# Swaps in a minibinder against an Escherichia coli transferase

A loop tyrosine, set among aliphatic side chains, marked the site on this Escherichia coli transferase. Acidic loop residues offered polar partners to a 78-residue minibinder. All structures and binding effects described here were computed, and none was measured.

Target sequence: MIGANCLIGNYAFIRPGTIISNGVKIGFATEIKNAVIEAEATIGPQCFIADSVVANQTYLGAQVRTSNHRLDQQPVSVRTPEGIIATECDKLGCYIGQRSRLGVQVIILPGRIISPNTQLGPRVIVERNLPTGTYSLRQELIRTGD

Starting binder: MFSFFKSFMELFNERKDYMSPEEAKKFMKKQFKIMYVFALYFFEVLKKSGGDDDDFEELEDFLNFLESFLSDDEDEDQ

Predicted structure:
């Protein structure tokens, strides 16, 4: 189901269970399944967004990927301040809070929550719930040859 | 908090007449399960932070609705 005033890039694949609200932009060759994409969100090219909620006015850079399945094949859990919600879901992606901006190639592990107004630099792997803030990776280039 | 439910219901209500009743129910169950999980999370956060405004009551009502719907079908293993 797709709302009004959306831009859907070439080769984008909108799979069953997906709701795309008004004013959403979806980039080239992005795949979305069983997800709610809220109003005015922008999703870059070659993303995989599955079993997730992407809140309004978010920006996802190219190749942002949600993981929706645990490698140990256990049901997905969601961590809370008081403990863990046992979802009993074999597949569950993430919640990306409103107005958050994710850099290219961010990876989000199953069941994680990104708070609103959060910025993630490129290639951040979201391994836990993230409070509102700005997160980036530290990189050091080491010249080992001539 | 309710934005993703409102977004879902608005588009679903426009399109549900093009689905069989069984197709519509399966579609709602998948989405409502995901919404329920994340609504539970936000309920726990709000409870822990001590938020006592109308948003807390509204989220509780939303949770009660989703719980009723998800449990309504006797056995989901059919």
């Amino acid at each position: 189901m797709i709302g009004a005033n959306c831009l859907i890039g070439n080769y984008a694949f909108i799979r069953p269970g997906t709701i795309i609200s008004n004013g959403v932009k979806i980039g080239f060759a992005t795949e979305i399944k069983n997800a709610v994409i809220e109003a005015e969100a922008t999703i870059g090219p070659q993303c995989f967004i599955a079993d997730s909620v992407v809140a309004n006015q978010t920006y996802l850079g190219a190749q942002v990927r949600t993981s929706n399945h645990r490698l140990d094949q256990q049901p997905v859990s969601v961590r809370t301040p008081e403990g863990i919600i046992a979802t009993e879901c074999d597949k569950l992606g993430c919640y990306i809070g409103q107005r958050s901006r994710l850099g290219v190639q961010v990876i989000i592990l199953p069941g994680r929550i990104i708070s609103p107004n959060t910025q993630l630099g490129p290639r951040v792997i979201v391994e836990r719930n993230l409070p509102t803030g700005t997160y980036s990776l530290r990189q050091e280039l080491i010249r080992t040859g001539d | 908090m309710f934005s993703f439910f409102k977004s879902f219901m608005e588009l679903f209500n426009e399109r549900k007449d093009y689905m069989s009743p069984e197709e519509a129910k399966k579609f709602m169950k998948k989405q409502f399960k995901i919404m329920y999980v994340f609504a539970l999370y936000f309920f726990e956060v709000l409870k822990k932070s001590g938020g006592d405004d109308d948003d807390f009551e509204e989220l509780e009502d939303f949770l009660n609705f989703l719980e009723s719907f998800l449990s309504d079908d006797e056995d989901e293993d059919q």

The binder met the target through its N-terminal loop and helices 1 and 2. Each step applied script-chosen swaps to the baseline, the best design up to that point.

## Y41L+F42Y

The predicted verdict on Y41L+F42Y was a severely impaired binder. In helix 2, Y41 had rested against target V78, R79, T80 and I113, and F42 against target Y95. The variant could not be placed reliably, so the lost ring and added hydroxyl both remained suspects.

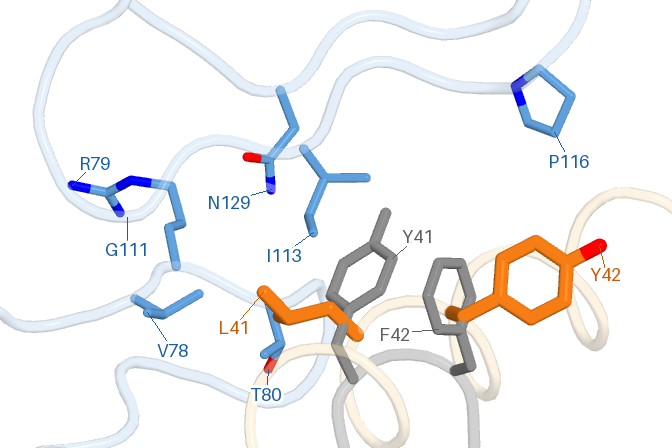
Y41L+F42Y, with old side chains gray, new ones orange, and target residues including V78, T80 and I113 blue. Here and below, any dashes link polar atoms that lie close in one sampled model; the text counts only contacts that most of the models share.

## S3P+F5N

In the model, S3P+F5N appeared to boost binding, and both loop swaps were kept. Binder position 3 traded a hydrogen bond to target E38 for packing and a backbone hydrogen bond with target Y95. Unlike the unengaged F5, N5 reached target E38, taking over a backbone bond from binder F4. Proline's rigidity may have steadied this arrangement.

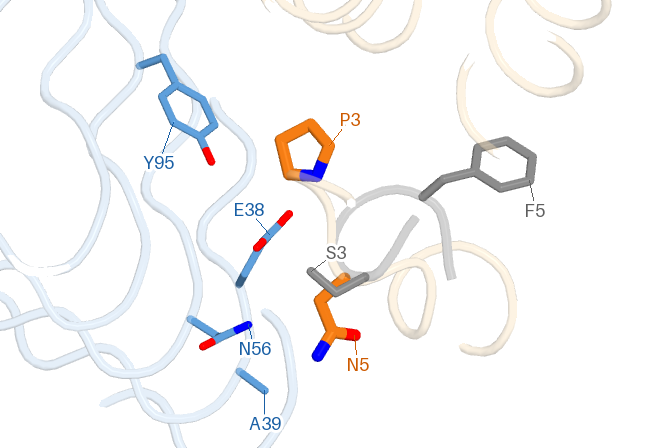
S3P+F5N near target E38 and Y95, with the old binder laid onto the new pose.

## Q31L+K33A

With Q31L+K33A, the design was predicted to bind about as strongly as the baseline, which stayed. In helix 2, L31 gave up glutamine's hydrogen bond to target G17 but reached target I19 and A35. A33 lost lysine's hold on target T87 and C89. New nonpolar contact perhaps offset the losses.

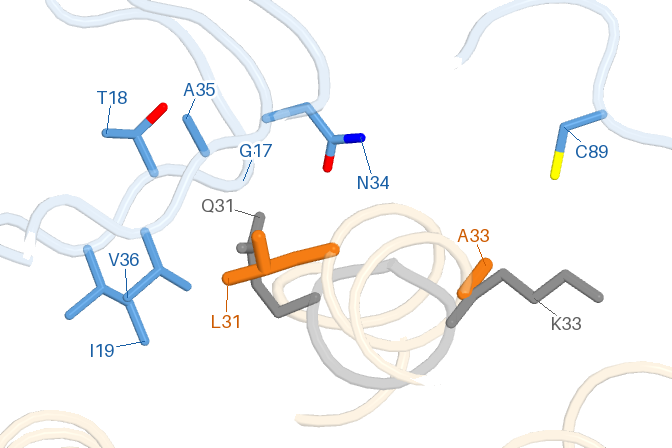
Q31L+K33A beside target G17, I19, N34 and C89.

## P3I+I34S

P3I+I34S greatly weakened predicted binding. Binder P3 had engaged target Y95, while I34 in helix 2 had lain against target D51, S52 and L92. No dependable pose emerged; a looser loop or the loss of hydrophobic bulk could have been responsible.

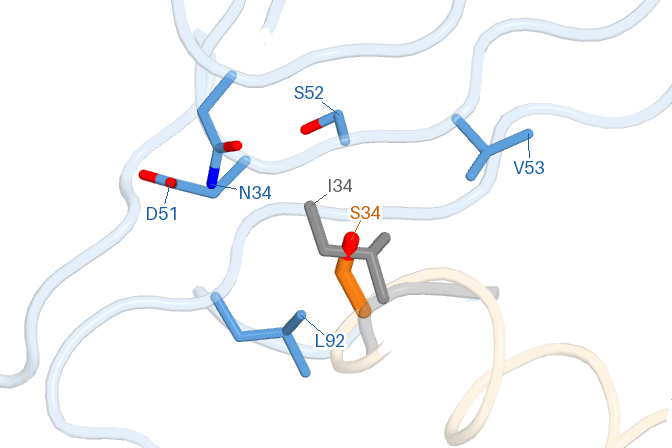
I34S among target D51, S52 and L92.

## Q31M+F38H

The binder bearing Q31M+F38H was expected to stick far worse than the baseline. Its Q31 had hydrogen-bonded to target G17 and N34, and F38 had covered target L92, C94, Y95 and I113. Polar histidine may have suited that greasy patch poorly, though the new pose was too uncertain to tell.

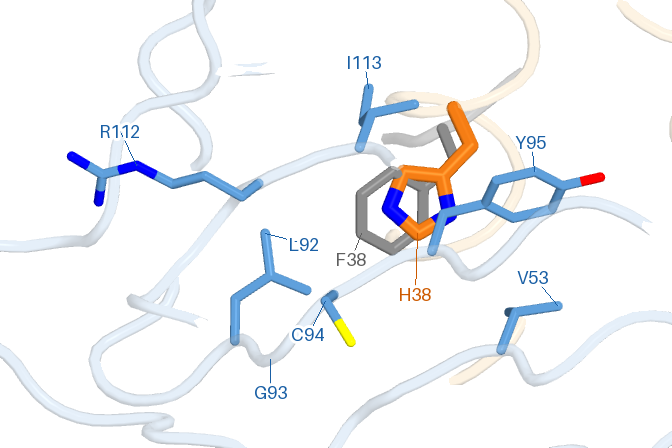
F38H facing target L92, C94, Y95 and I113.

## N5K+L11M

The model suggested that N5K+L11M hindered recognition of the target. K5 lost asparagine's contacts with target E38, and binder P3 lost its backbone bond to target Y95. In helix 1, position 11 shifted from target M1, I2 and G3 to I19. Either swap could have displaced this end of the binder.

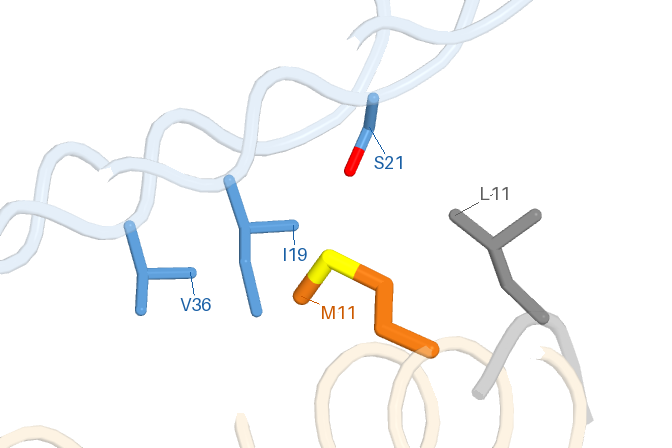
L11M near target I19, S21 and V36, with the old binder laid onto the new pose.

## Q31L+F38S

For Q31L+F38S, the computed verdict was an impaired binder. L31 again reached target I19, but S38 kept only target Y95 from the ring's former partners. Since Q31L had been tolerated in another pair, the small, polar serine seemed the likelier cause.

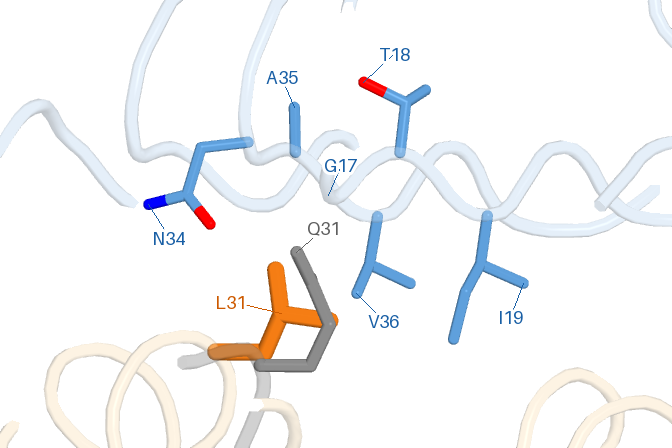
Q31L alongside target I19, N34, A35 and V36.

## F38V+E44S

F38V+E44S appeared to boost modelled binding and entered the baseline. Like serine, V38 touched only target Y95, but it was nonpolar. Farther along helix 2, S44 hydrogen-bonded to target E82, where glutamate had set like charges together. Binder I34 and M35 also reached target V53. Closer seating or relief of repulsion might have explained the gain.

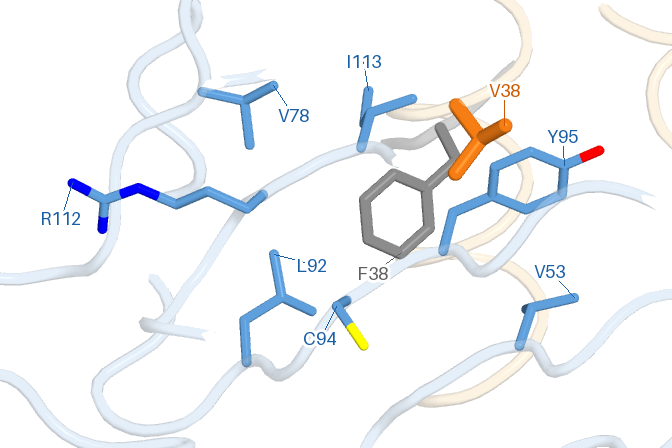
F38V amid target V53, L92, Y95 and I113.

## V37I

The V37I variant was predicted to bind about as strongly as the baseline and was not adopted. The larger helix 2 side chain kept target V78 and T87 but lost I85, so its extra carbon apparently bought nothing.

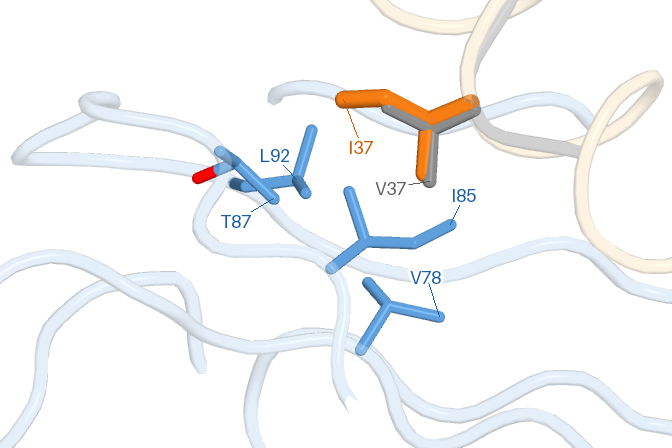
V37I next to target V78, I85 and T87.

## L11Y

L11Y weakened computed binding. Leucine had fitted against target M1, I2 and G3, whereas tyrosine met only M1. Binder R15 also lost its hydrogen bond to the target I2 backbone, suggesting that the bulky ring unsettled helix 1.

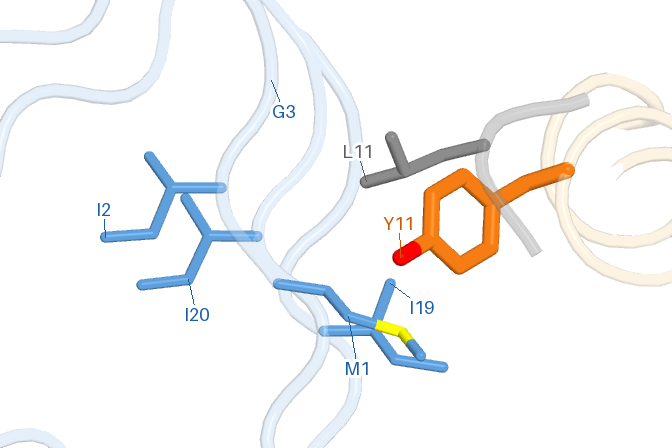
L11Y by target M1, I2 and G3.

## F12I+F42N

The binder carrying F12I+F42N was predicted to stick far worse than the baseline. F12 in helix 1 had touched target M1, and F42 had contacted target Y95, I113 and P116. Removing both rings left no trustworthy pose, plausibly through lost hydrophobic packing.

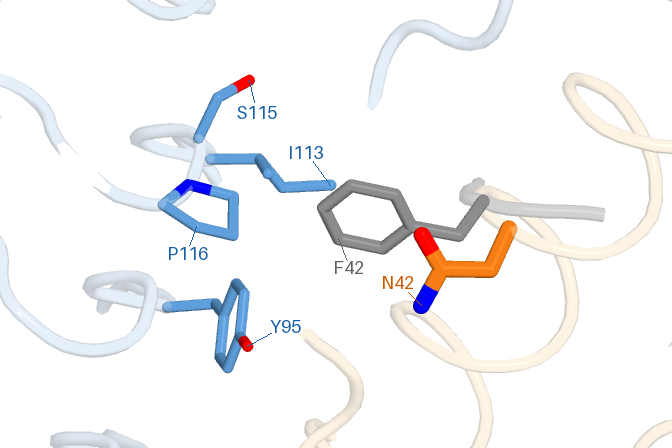
F42N opposite target Y95, I113 and P116.

## F8A+K47R

The model suggested that F8A+K47R enhanced recognition, and the pair was carried forward. In helix 1, position 8 exchanged packing with target V36 for a backbone hydrogen bond to target S21, while binder S7 gained bonds to target S21 and A39. The smaller alanine may have let the helix approach. R47 in helix 2 preserved lysine's salt bridge with target E82.

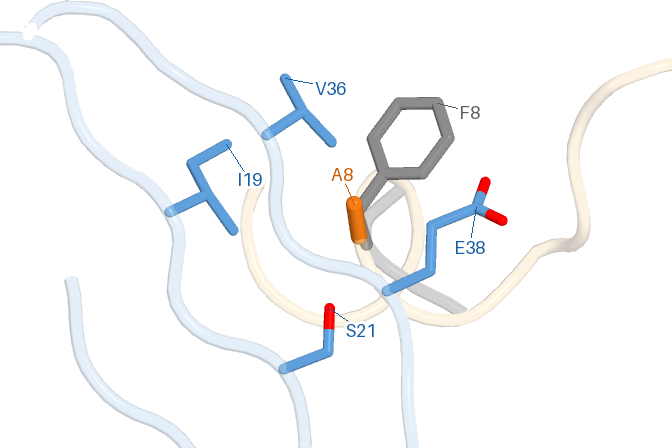
F8A near target S21, V36 and E38.

## K30R+F42I

K30R+F42I was judged a much poorer binder in the prediction. In helix 2, R30 made a backbone hydrogen bond to target N34 but lost lysine's salt bridge with target D51. I42 held none of the ring's contacts with target Y95, I113 and P116. Either loss could have mattered.

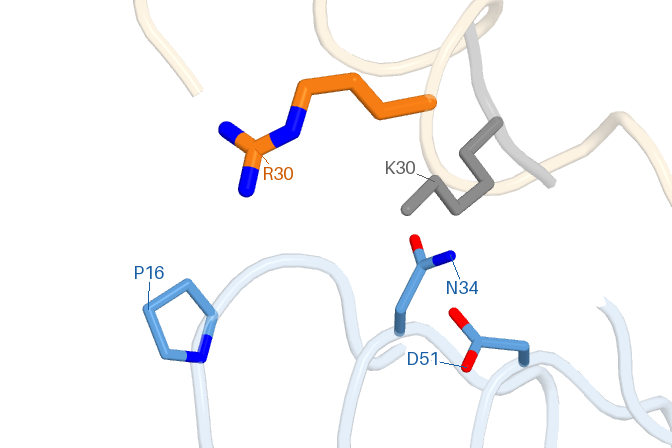
K30R beside target P16, N34 and D51.

## Q31P

Q31P appeared to boost predicted binding and joined the baseline. Proline still touched target G17 but gave up the hydrogen bond there. Binder M35, V37 and Y41 gained contacts with target V36, L92 and R79, respectively. Proline usually disrupts helices, but here it may have adjusted how helix 2 lay.

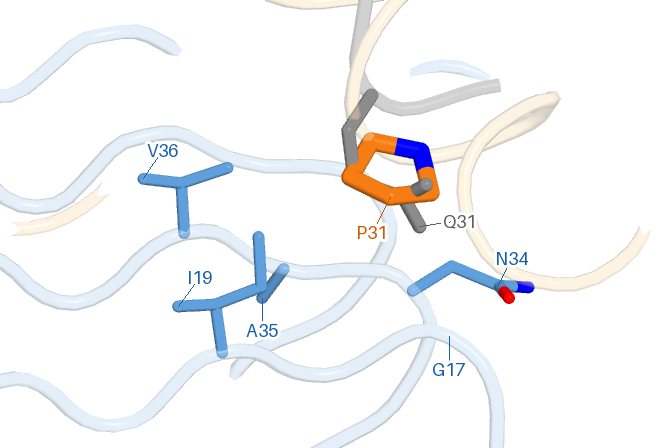
Q31P against target G17, N34 and V36.

## M28F+I34L

With M28F+I34L, the design was computed to bind more weakly than the baseline. F28 in helix 2 kept target I19 and added M1, while binder L11 and F12 lost that methionine. L34 no longer reached target V53. Competition for target M1 or leucine's different branching could have been the cost.

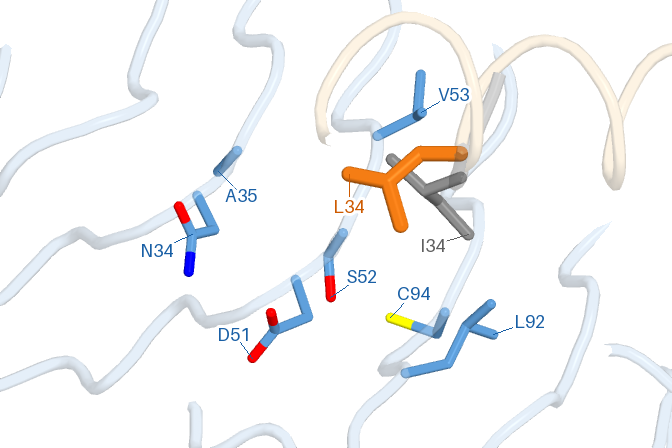
I34L among target D51, S52, V53 and L92.

## K30M+K48S

K30M+K48S left predicted binding essentially unchanged, and the baseline stood. M30 kept target N34 and added packing with D51, whereas the short S48, late in helix 2, only grazed lysine's partners, target P81 and E82. The effects may have been small or may have cancelled.

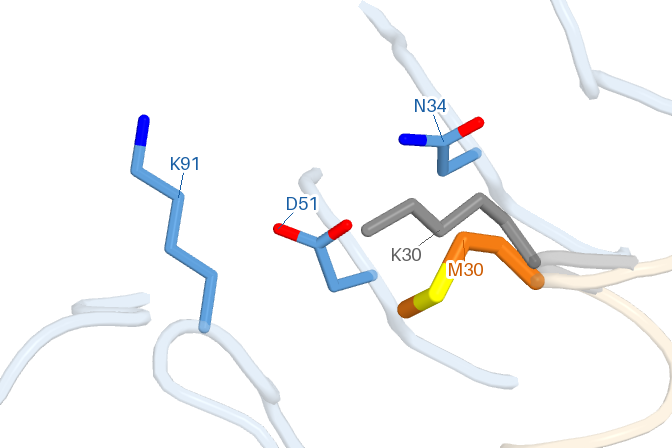
K30M near target N34, D51 and K91.

## V37I+V38F

The binder bearing V37I+V38F was expected to stick worse than the baseline. I37 lost target V78. F38 regained target L92, C94 and I113, but binder P3, N5 and F12 shed contacts. As V37I alone had been neutral earlier, the ring was the likelier burden.

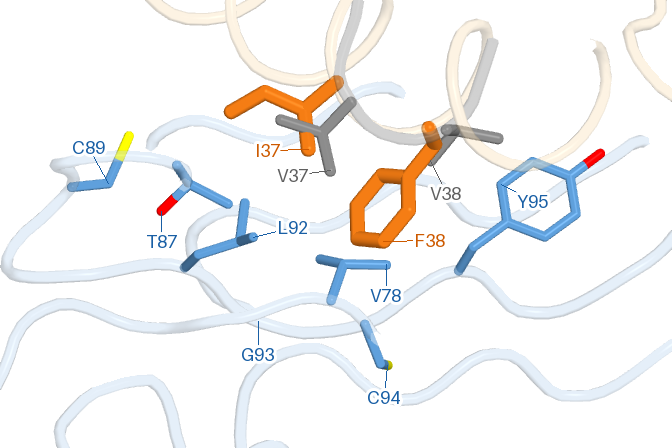
V37I+V38F facing target V78, T87, L92 and Y95.

## L11Y+V38F

The model suggested that L11Y+V38F badly hindered recognition. Y11 lost target G3, and although F38 again broadened its contacts, binder S7 let go of target A39 and F12 of target M1. The two bulky rings possibly compounded each other's poor fit.

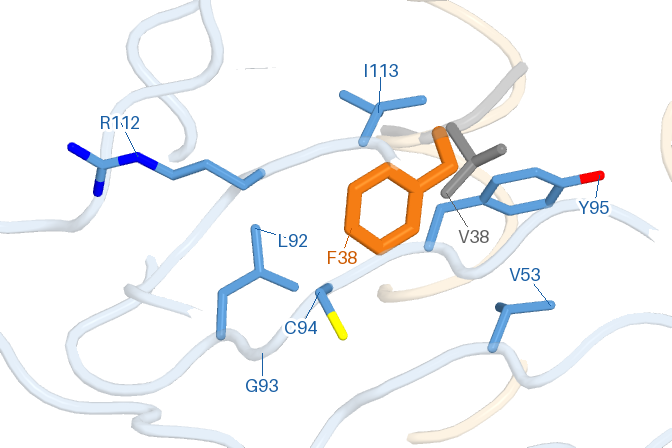
V38F amid target L92, C94, Y95 and I113.

## S3P+F5N+F8A+Q31P+F38V+E44S+K47R

The best design carried these swaps. It was predicted to bind far better than the start, with a confidently modelled interface.

Final binder: MFPFNKSAMELFNERKDYMSPEEAKKFMKKPFKIMYVVALYFFSVLRKSGGDDDDFEELEDFLNFLESFLSDDEDEDQ

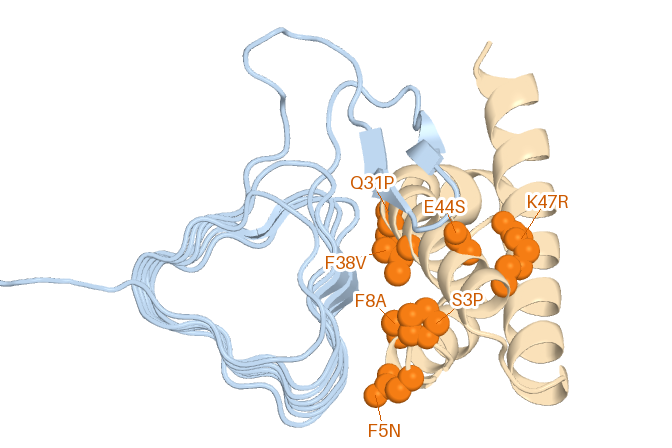
The final complex, with the target pale blue, the binder pale orange and side chains that differ from the start as orange spheres.

## What the target wanted from a binder

The predictions favored a hydrophobic face on binder helix 2: I34 and V37 against target L92, compact V38 against target Y95, and aromatic Y41 and F42 around target I113. Binder L11 and F12 covered target M1, and proline at 31, the only gain isolated by a single swap, suited the surface at target G17.

Around that core, the favored binder had P3 and N5 making backbone bonds to target Y95 and E38, a small residue at 8 near target S21, and a neutral hydrogen-bonding residue at 44 plus a positive one at 47 for target E82. These preferences came from paired swaps.

The predictions argued against tyrosine at binder position 11 and, less directly, against bulky or polar residues at 38 and replacing I34 or Y41. Every replacement of F42 accompanied a large predicted loss, though always alongside another swap, so phenylalanine remained the safest choice there.